# Side-chain replacements in a nanobody against a transcriptional regulator

The target is a transcriptional regulator, with this sequence: MGRNHEKLHNNLEEHRKASGYTQQDLSLAADVSRKSINAIENGIYIPSTVLALKIAKTLNCTVEELFELPNLKKH

The starting nanobody, numbered sequentially along its chain, is: EVQLVESGGGLVQPGGSLRLSCAASGYTVSDWVNGWYRQAPGKGREFVAAISTSGSTEYADSVKGRFTISRDNSKNTVYLQMNSLRAEDTAVYYCAAVKPYTGQLPYWGQGTQVTVSS

The predicted pose of the binder on its target:
């Protein structure tokens, strides 16, 4: 029981590129800073609920499509 | 109908200053994200500056400290103050507006030419 959860599994860069956005363009379209987009994509920053919803709405996808929990260990 | 009309471009010597204006209609400038891009001949369009709905600003590294984006909500107008101009700033400057959270493409103005030459 001593394991920390893994980093959030993160599909943001994949979805951003598939939608044709640079990090800067997505930041404008989602009304957030480019530094925030970059930090999320690089796994440095776990977005707030509001930020995740803003990004998902901009990319016309669900938060669950962008961010996944890592697989949990079975017994 | 959303329209963006740029003005204020021209010919200026290196080290000089210009102020670009983007008169907006069909939306309220404080409700959208507004920005400036530029395109030099034979090059791709380059981000210059943006102002968020909250009024927070971002700049490309190449212009930081020399350019300032602002808006005047009473005139529904976005500005780009350009100081310490250099030859590499020569480009057509485009005003852009993005309705956030919609996935819609940006609206663009027609462009205004800025030429920095001695």
């Amino acid at each position: 029981m001593g394991r920390n959860h893994e980093k959030l599994h993160n599909n943001l860069e994949e979805h951003r590129k598939a939608s044709g956005y640079t990090q800067q363009d997505l930041s404008l379209a989602a009304d957030v800073s480019r530094k925030s987009i970059n930090a999320i994509e690089n796994g440095i920053y776990i977005p707030s609920t509001v930020l995740a919803l803003k990004i998902a709405k901009t990319l016309n996808c669900t938060v669950e499509e962008l961010f996944e929990l890592p697989n949990l260990k079975k017994h | 109908e959303v329209q963006l009309v740029e003005s204020g471009g021209g010919l200026v010597q290196p080290g000089g200053s210009l102020r670009l204006s983007c008169a907006a209609s069909g939306y309220t400038v404080s409700d959208w994200v507004n920005g400036w891009y530029r395109q030099a001949p034979g090059k791709g369009r380059e981000f210059v500056a943006a102002i968020s709905t909250s009024g927070s600003t971002e700049y490309a590294d190449s212009v930081k400290g020399r350019f300032t984006i602002s808006r005047d909500n009473s005139k529904n107008t976005v500005y780009l103050q350009m100081n310490s101009l250099r030859a590499e700033d020569t480009a057509v400057y485009y005003c852009a507006a993005v309705k956030p959270y919609t996935g819609q493409l940006p609206y663009w103005g027609q462009g205004t030419q800025v030429t920095v030459s001695s």

Every structure and binding outcome described here is computed, and none is measured.

## 1. G103P/L105K

With G103P/L105K, both in CDR3, predicted affinity is about equal to that of the starting design, which remains the template. The binder's Gly103 only grazes the target's Tyr21 and Thr58, whereas proline rests against the target's Asn60. Neither leucine nor lysine at 105 keeps a steady contact, and the pair's separate effects cannot be told apart here.

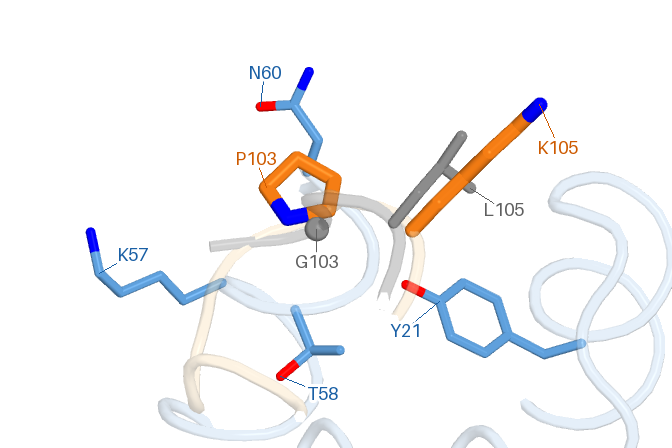
G103P/L105K, with old side chains in gray, new ones in orange, and the target's Tyr21, Lys57, Thr58 and Asn60 in blue. Only one of the repeated predictions is pictured each time, with dashes for its possible hydrogen bonds; the text follows the consensus of the predictions, so the two can differ.

## 2. Q104E

The CDR3 replacement Q104E leaves predicted affinity essentially unchanged and is not kept. Glutamate adds a negative charge to a side chain of similar shape, but neither residue engages the target steadily, so the charge probably has little to act on.

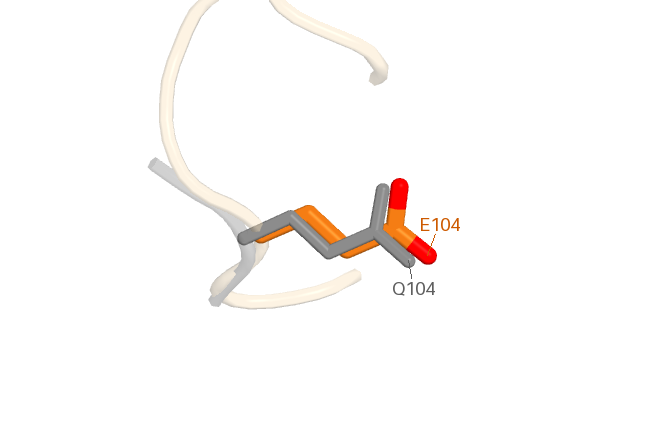
Q104E, with no target residue near enough to be drawn.

## 3. G103P

For G103P alone, predicted affinity is lower, and the template stands. Proline again trades glycine's glancing contacts for packing on the target's Asn60. Its ring also restricts the backbone, which may cost this version of CDR3 more than the contact returns. Comparison with variant 1 suggests that L105K offset the penalty there.

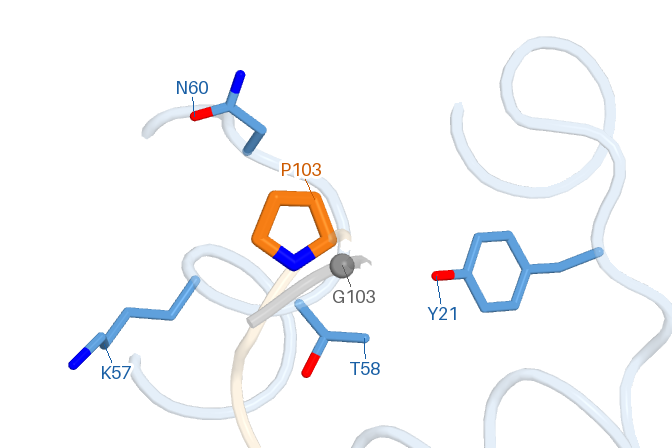
G103P near the target's Tyr21, Lys57, Thr58 and Asn60.

## 4. S54R/L105G

S54R/L105G, spanning CDR2 and CDR3, gives higher predicted affinity and becomes the template. Neither position touches the target steadily before or after, but the binder's Pro100 now packs against the target's Asp31. Glycine may let CDR3 settle differently, or arginine may be drawn to that aspartate from a distance. Neither replacement can be credited on its own.

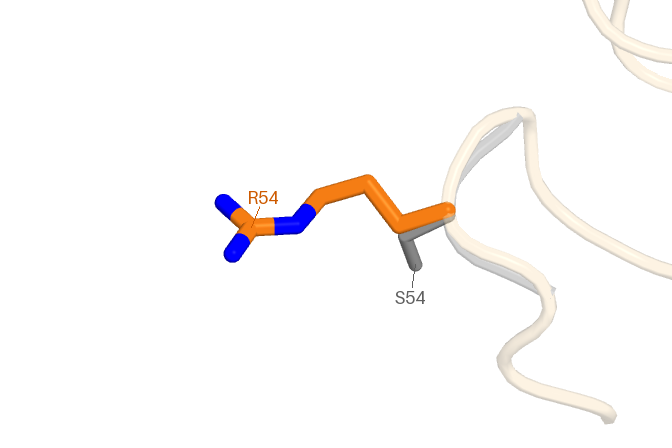
S54R, with no target residue within drawing range.

## 5. Y101F

Predicted affinity is lower with Y101F in CDR3, so tyrosine stays. The binder's Tyr101 makes a backbone-to-backbone hydrogen bond with the target's Ala29 and lies against its Ala30, Asp31, Lys54 and Lys57. Phenylalanine preserves all of this, leaving the drop unexplained by the contacts. Tyrosine's hydroxyl bonds to the target's Lys54 in the starting design, but not in this template.

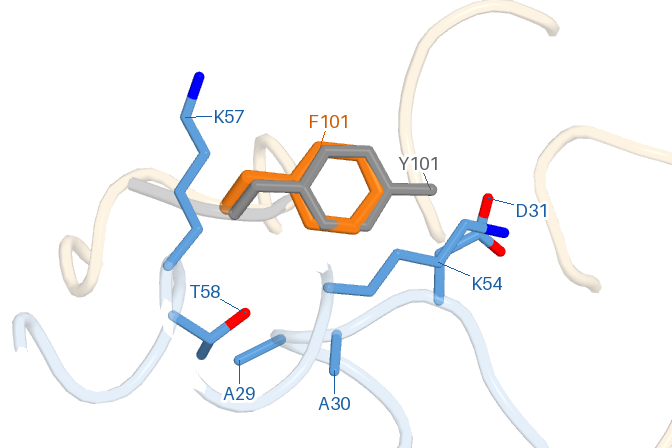
Y101F among the target's Ala29, Ala30, Asp31, Lys54 and Lys57.

## 6. T53I/Y101E

The variant T53I/Y101E has far lower predicted affinity and is discarded. It yields no reliable bound arrangement, so its contacts cannot be read. In the template, Thr53 in CDR2 hydrogen-bonds to the target's Asp31, and the Tyr101 ring lies against that same residue. Removing the threonine hydroxyl while turning the ring into an acid plausibly disturbs this area from both sides, though each replacement's share is unknown.

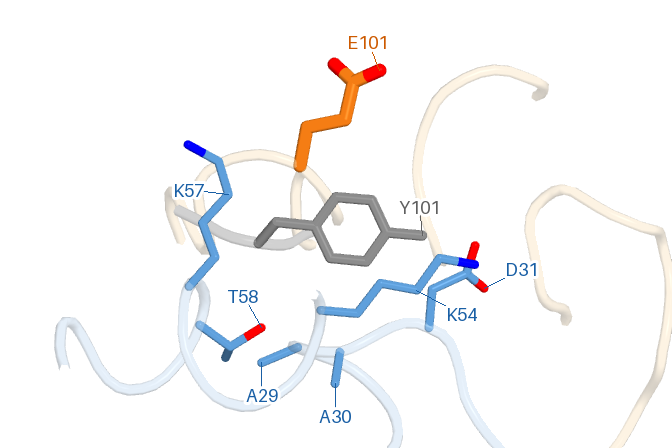
Y101E, with the variant laid onto the template's pose beside the target's Ala29, Asp31, Lys54 and Lys57.

## 7. Y101K/G103T

Combining Y101K/G103T makes predicted affinity much lower, and neither replacement is retained. The complex is again too uncertain for new contacts to be assigned. Lysine would put a positive charge where the ring meets the target's Lys54 and Lys57, while threonine would add a branched side chain where glycine only brushes the target's Tyr21 and Thr58. Either change could contribute.

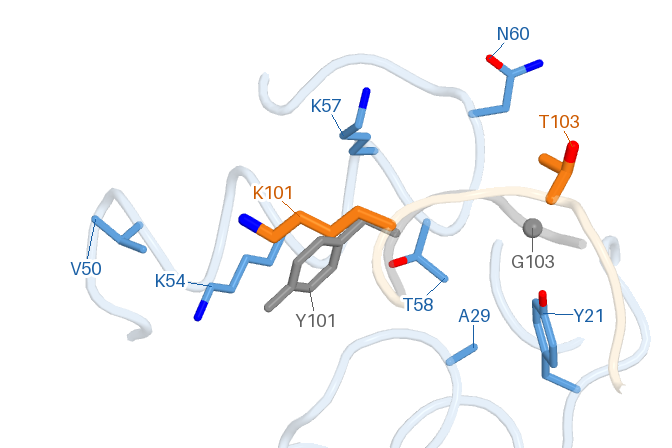
Y101K/G103T, superimposed on the template's pose near the target's Tyr21, Lys54, Lys57, Thr58 and Asn60.

## 8. T53I

On its own, T53I results in lower predicted affinity, and the template keeps threonine. Isoleucine still packs on the target's Asp31, but the side-chain and backbone hydrogen bonds are gone. A carboxylate apparently needs a polar partner here. The milder loss than in variant 6 suggests that Y101E added to the damage there.

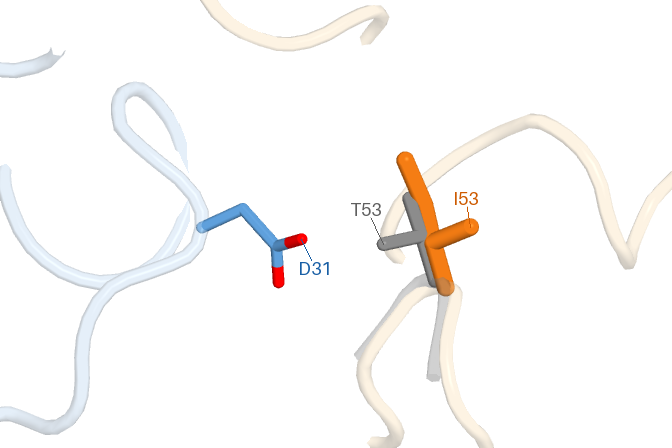
T53I next to the target's Asp31.

## 9. P100F

Predicted affinity is far lower for P100F in CDR3, which is set aside. The binder's Pro100 sits against the target's Asp31, while the phenylalanine variant has no dependable docked structure. The larger ring may not fit, and losing proline's backbone constraint may unsettle the neighboring Tyr101.

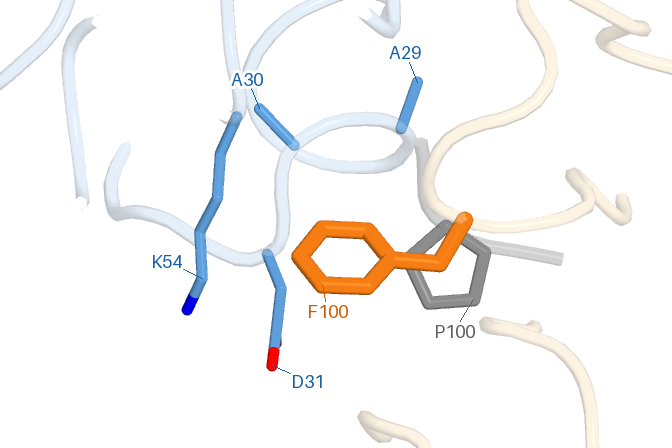
P100F with the target's Ala29, Ala30, Asp31 and Lys54.

## 10. Y101Q

Y101Q leads to lower predicted affinity and is not adopted. Glutamine retains the backbone bond to the target's Ala29, still packs on its Ala30, Lys54 and Lys57, and adds a hydrogen bond to the Ala30 backbone. However, it no longer packs on the target's Asp31, and the binder's Glu58 loses contact with the target's Ser33. The added bond seems a poor exchange for a broad aromatic surface.

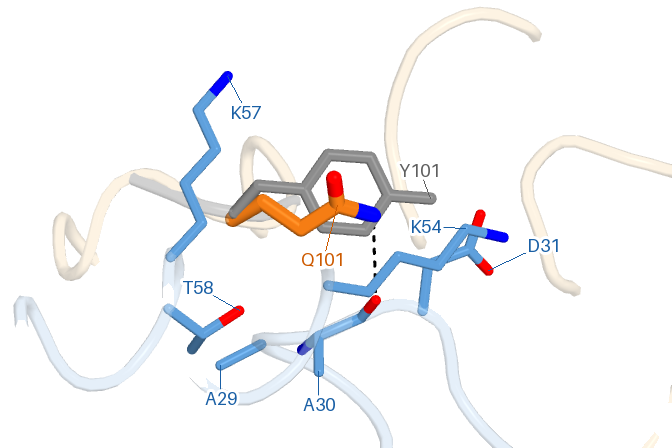
Y101Q amid the target's Ala29, Ala30, Asp31, Lys54 and Lys57.

## 11. P106F

With P106F in CDR3, predicted affinity is higher, and this variant becomes the template. Proline has no steady contact, but phenylalanine reaches the target's Tyr21 and the helix residues Asp25 and Leu28. Covering the tyrosine and leucine with a hydrophobic ring is a likely source of the gain.

The rest of the interface adjusts too. Framework residues Tyr37 and Phe47 gain packing on the target's Asp25 and Leu28, respectively, and the binder's Arg54 forms a salt bridge with the target's Asp31. Meanwhile, the binder's Thr53 gives up its backbone bond to Asp31, and its Glu58 stops packing on the target's Ser33.

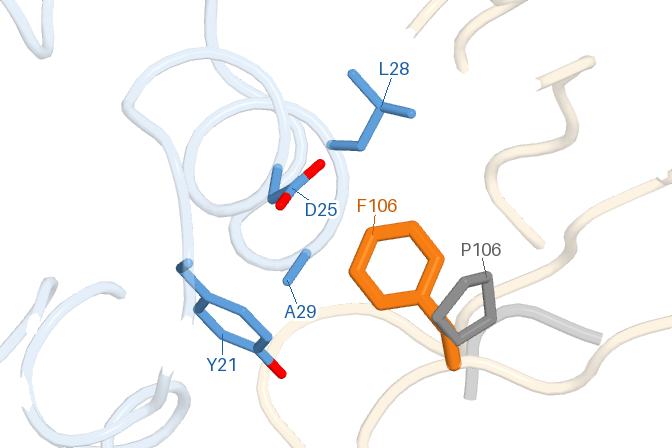
P106F facing the target's Tyr21, Asp25, Leu28 and Ala29.

## 12. T53E

The T53E variant shows lower predicted affinity, so the template is unchanged. Threonine hydrogen-bonds to the target's Asp31 and packs against it, whereas glutamate brings a like charge close by. Repulsion may explain the wider losses: the binder's Val33 leaves Asp31, its Glu58 loses a bond to the target's Arg34 backbone, and its Tyr101 loses one to the target's Lys54.

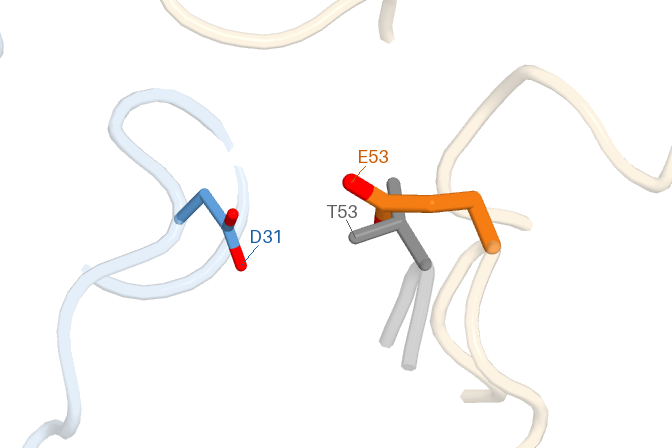
T53E beside the target's Asp31.

## 13. G103P

Applied to the current template, G103P gives higher predicted affinity and is carried forward. Glycine here makes a backbone hydrogen bond to the target's Asn60, and proline exchanges it for packing on the same residue. The binder's Glu58 regains the target's Ser33, while its Tyr37 and Pro100 lose packing on the target's Asp25 and Asp31, respectively.

These trades do not clearly explain why the outcome differs from variant 3. The template has since acquired S54R/L105G/P106F, and the altered CDR3 may now adopt a shape that proline stabilizes.

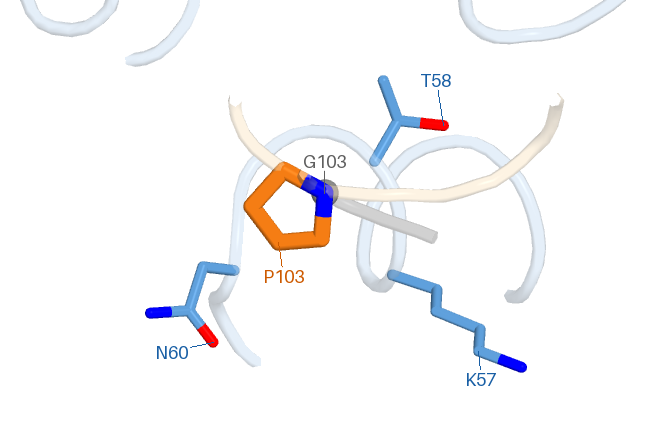
G103P alongside the target's Lys57, Thr58 and Asn60.

## 14. F106W

F106W makes no appreciable difference to predicted affinity, and phenylalanine stays. Tryptophan keeps the packing on the target's Tyr21, Asp25 and Leu28, extends to its Ala29, and hydrogen-bonds to Tyr21. The site evidently accepts a larger ring, but phenylalanine may already supply most of the available benefit.

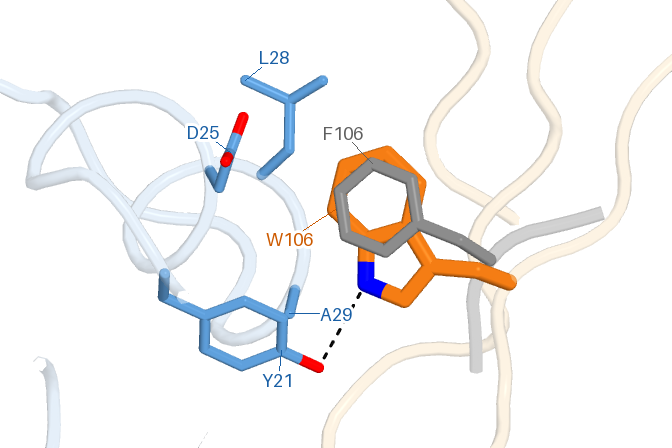
F106W against the target's Tyr21, Asp25, Leu28 and Ala29.

## 15. V98L

Predicted affinity becomes far lower with V98L in CDR3, and the replacement is dropped. Both side chains pack on the target's Leu28 and Ala29, but with leucine the binder's Phe106 loses Leu28 and its Glu58 loses the target's Ser33. The longer side chain probably crowds a snug space, although these contact changes look small for so large a drop.

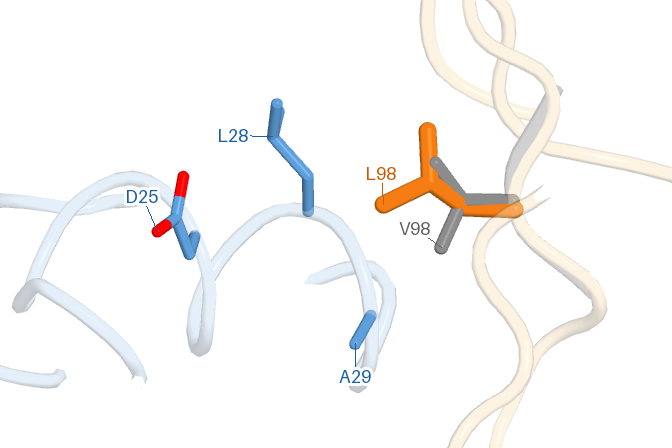
V98L near the target's Asp25, Leu28 and Ala29.

## 16. A50P

For A50P in CDR2, predicted affinity is lower, and the template keeps alanine. Proline still touches the target's Leu28, but the binder's Phe47 no longer does, and the salt bridge from the binder's Arg54 to the target's Asp31 disappears. Proline lacks a backbone NH and fits poorly in β-strands, so it may distort the segment supporting both contacts.

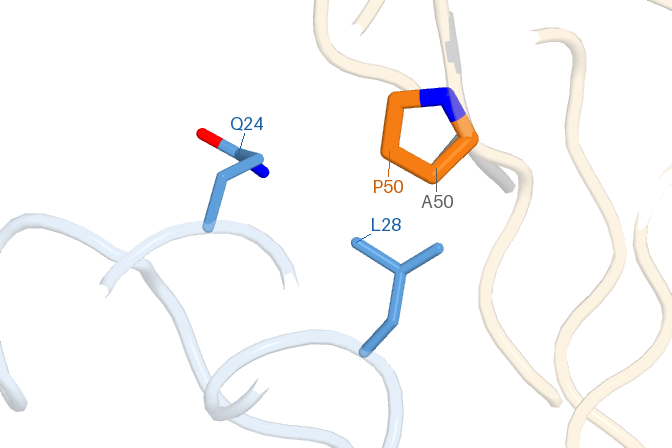
A50P with the target's Gln24 and Leu28.

## 17. A50S

A50S leaves predicted affinity about where it was and is not taken up. Serine packs on the target's Leu28 as alanine does, with no other contact changes. Together with variant 16, this suggests that the position tolerates a small polar group as long as the backbone is undisturbed.

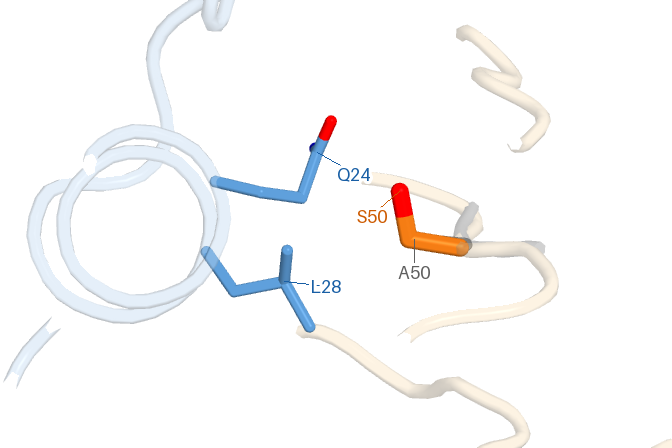
A50S next to the target's Gln24 and Leu28.

## 18. P100S

The replacement P100S has lower predicted affinity than the template, which retains proline. Both residues only skim the target's Ala29 and Asp31, so the contacts offer no explanation. Since serine and the much larger phenylalanine both fare worse, proline's contribution is probably to hold CDR3 in shape.

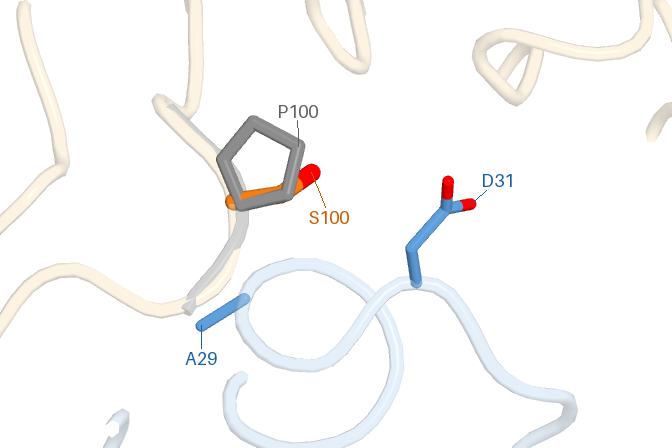
P100S near the target's Ala29 and Asp31.

## 19. Y101F

In this template, Y101F leaves predicted affinity roughly level, and tyrosine is kept. Phenylalanine maintains the backbone bond to the target's Ala29 and the packing on its Ala30, Asp31, Lys54 and Lys57. The hydrogen bond to Lys54 goes, as does the contact between the binder's Phe106 and the target's Leu28. Unlike in variant 5, the hydroxyl appears dispensable, a difference the contacts do not account for.

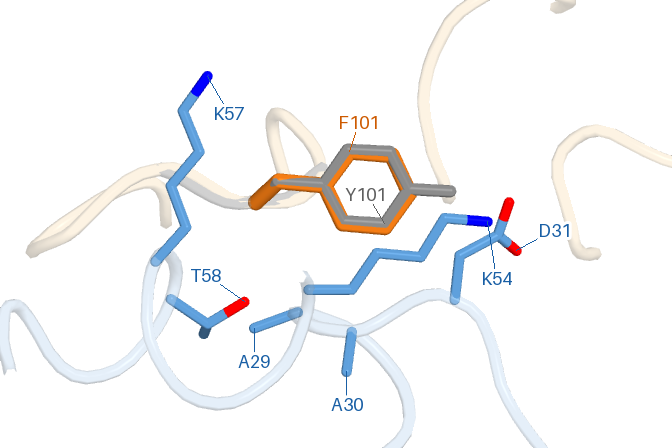
Y101F surrounded by the target's Ala29, Ala30, Asp31, Lys54 and Lys57.

## What the predictions favor against this target

The best design is variant 13, which carries S54R/G103P/L105G/P106F. Its interface is modelled with confidence, and its predicted affinity is far higher than that of the starting nanobody.

Its sequence is: EVQLVESGGGLVQPGGSLRLSCAASGYTVSDWVNGWYRQAPGKGREFVAAISTRGSTEYADSVKGRFTISRDNSKNTVYLQMNSLRAEDTAVYYCAAVKPYTPQGFYWGQGTQVTVSS

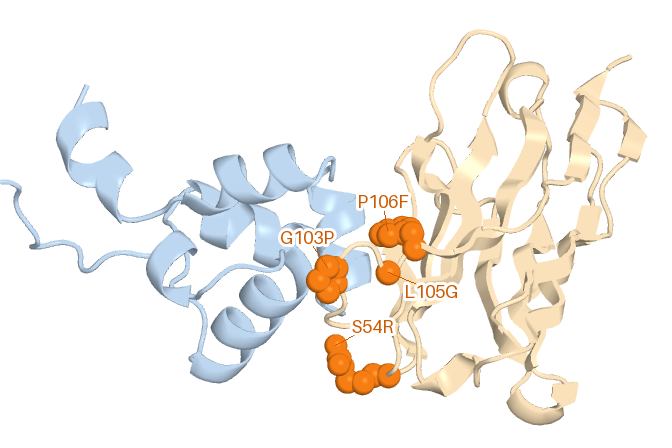
The final complex, with the target in pale blue, the binder in pale orange, and side chains that differ from the start as orange spheres.

The predictions favor close hydrophobic packing around the target's helical Leu28 and Ala29. The binder's Val33, Tyr37, Phe47, Ala50, Val98 and Phe106 all meet Leu28. Position 106 does well with phenylalanine or tryptophan, which also cover the target's Tyr21. Position 98 prefers valine to the longer leucine, and position 50 takes alanine or serine but not proline.

Around the target's Asp31, the models favor a hydrogen-bond donor such as threonine at binder position 53, and disfavor a hydrophobic or acidic side chain there. The binder's Arg54 adds a salt bridge, though its benefit is never isolated. Other polar contacts, not varied here, run from the binder's Tyr37 to the target's Asp25 and from its Glu58 to the target's Gln24 and Arg34 backbone.

Binder position 101 is predicted to want an aromatic ring against the target's Ala30, Asp31, Lys54 and Lys57, with its backbone bonded to Ala29. Tyrosine is the safer choice. Glutamine does worse, and both variants with a charge there, each carrying a second replacement, do far worse.

Finally, the predictions favor keeping the binder's Pro100, probably for loop shape. Proline at 103, against the target's Asn60, helps only in the template that already carries S54R/L105G/P106F, so it should be judged together with the loop around it.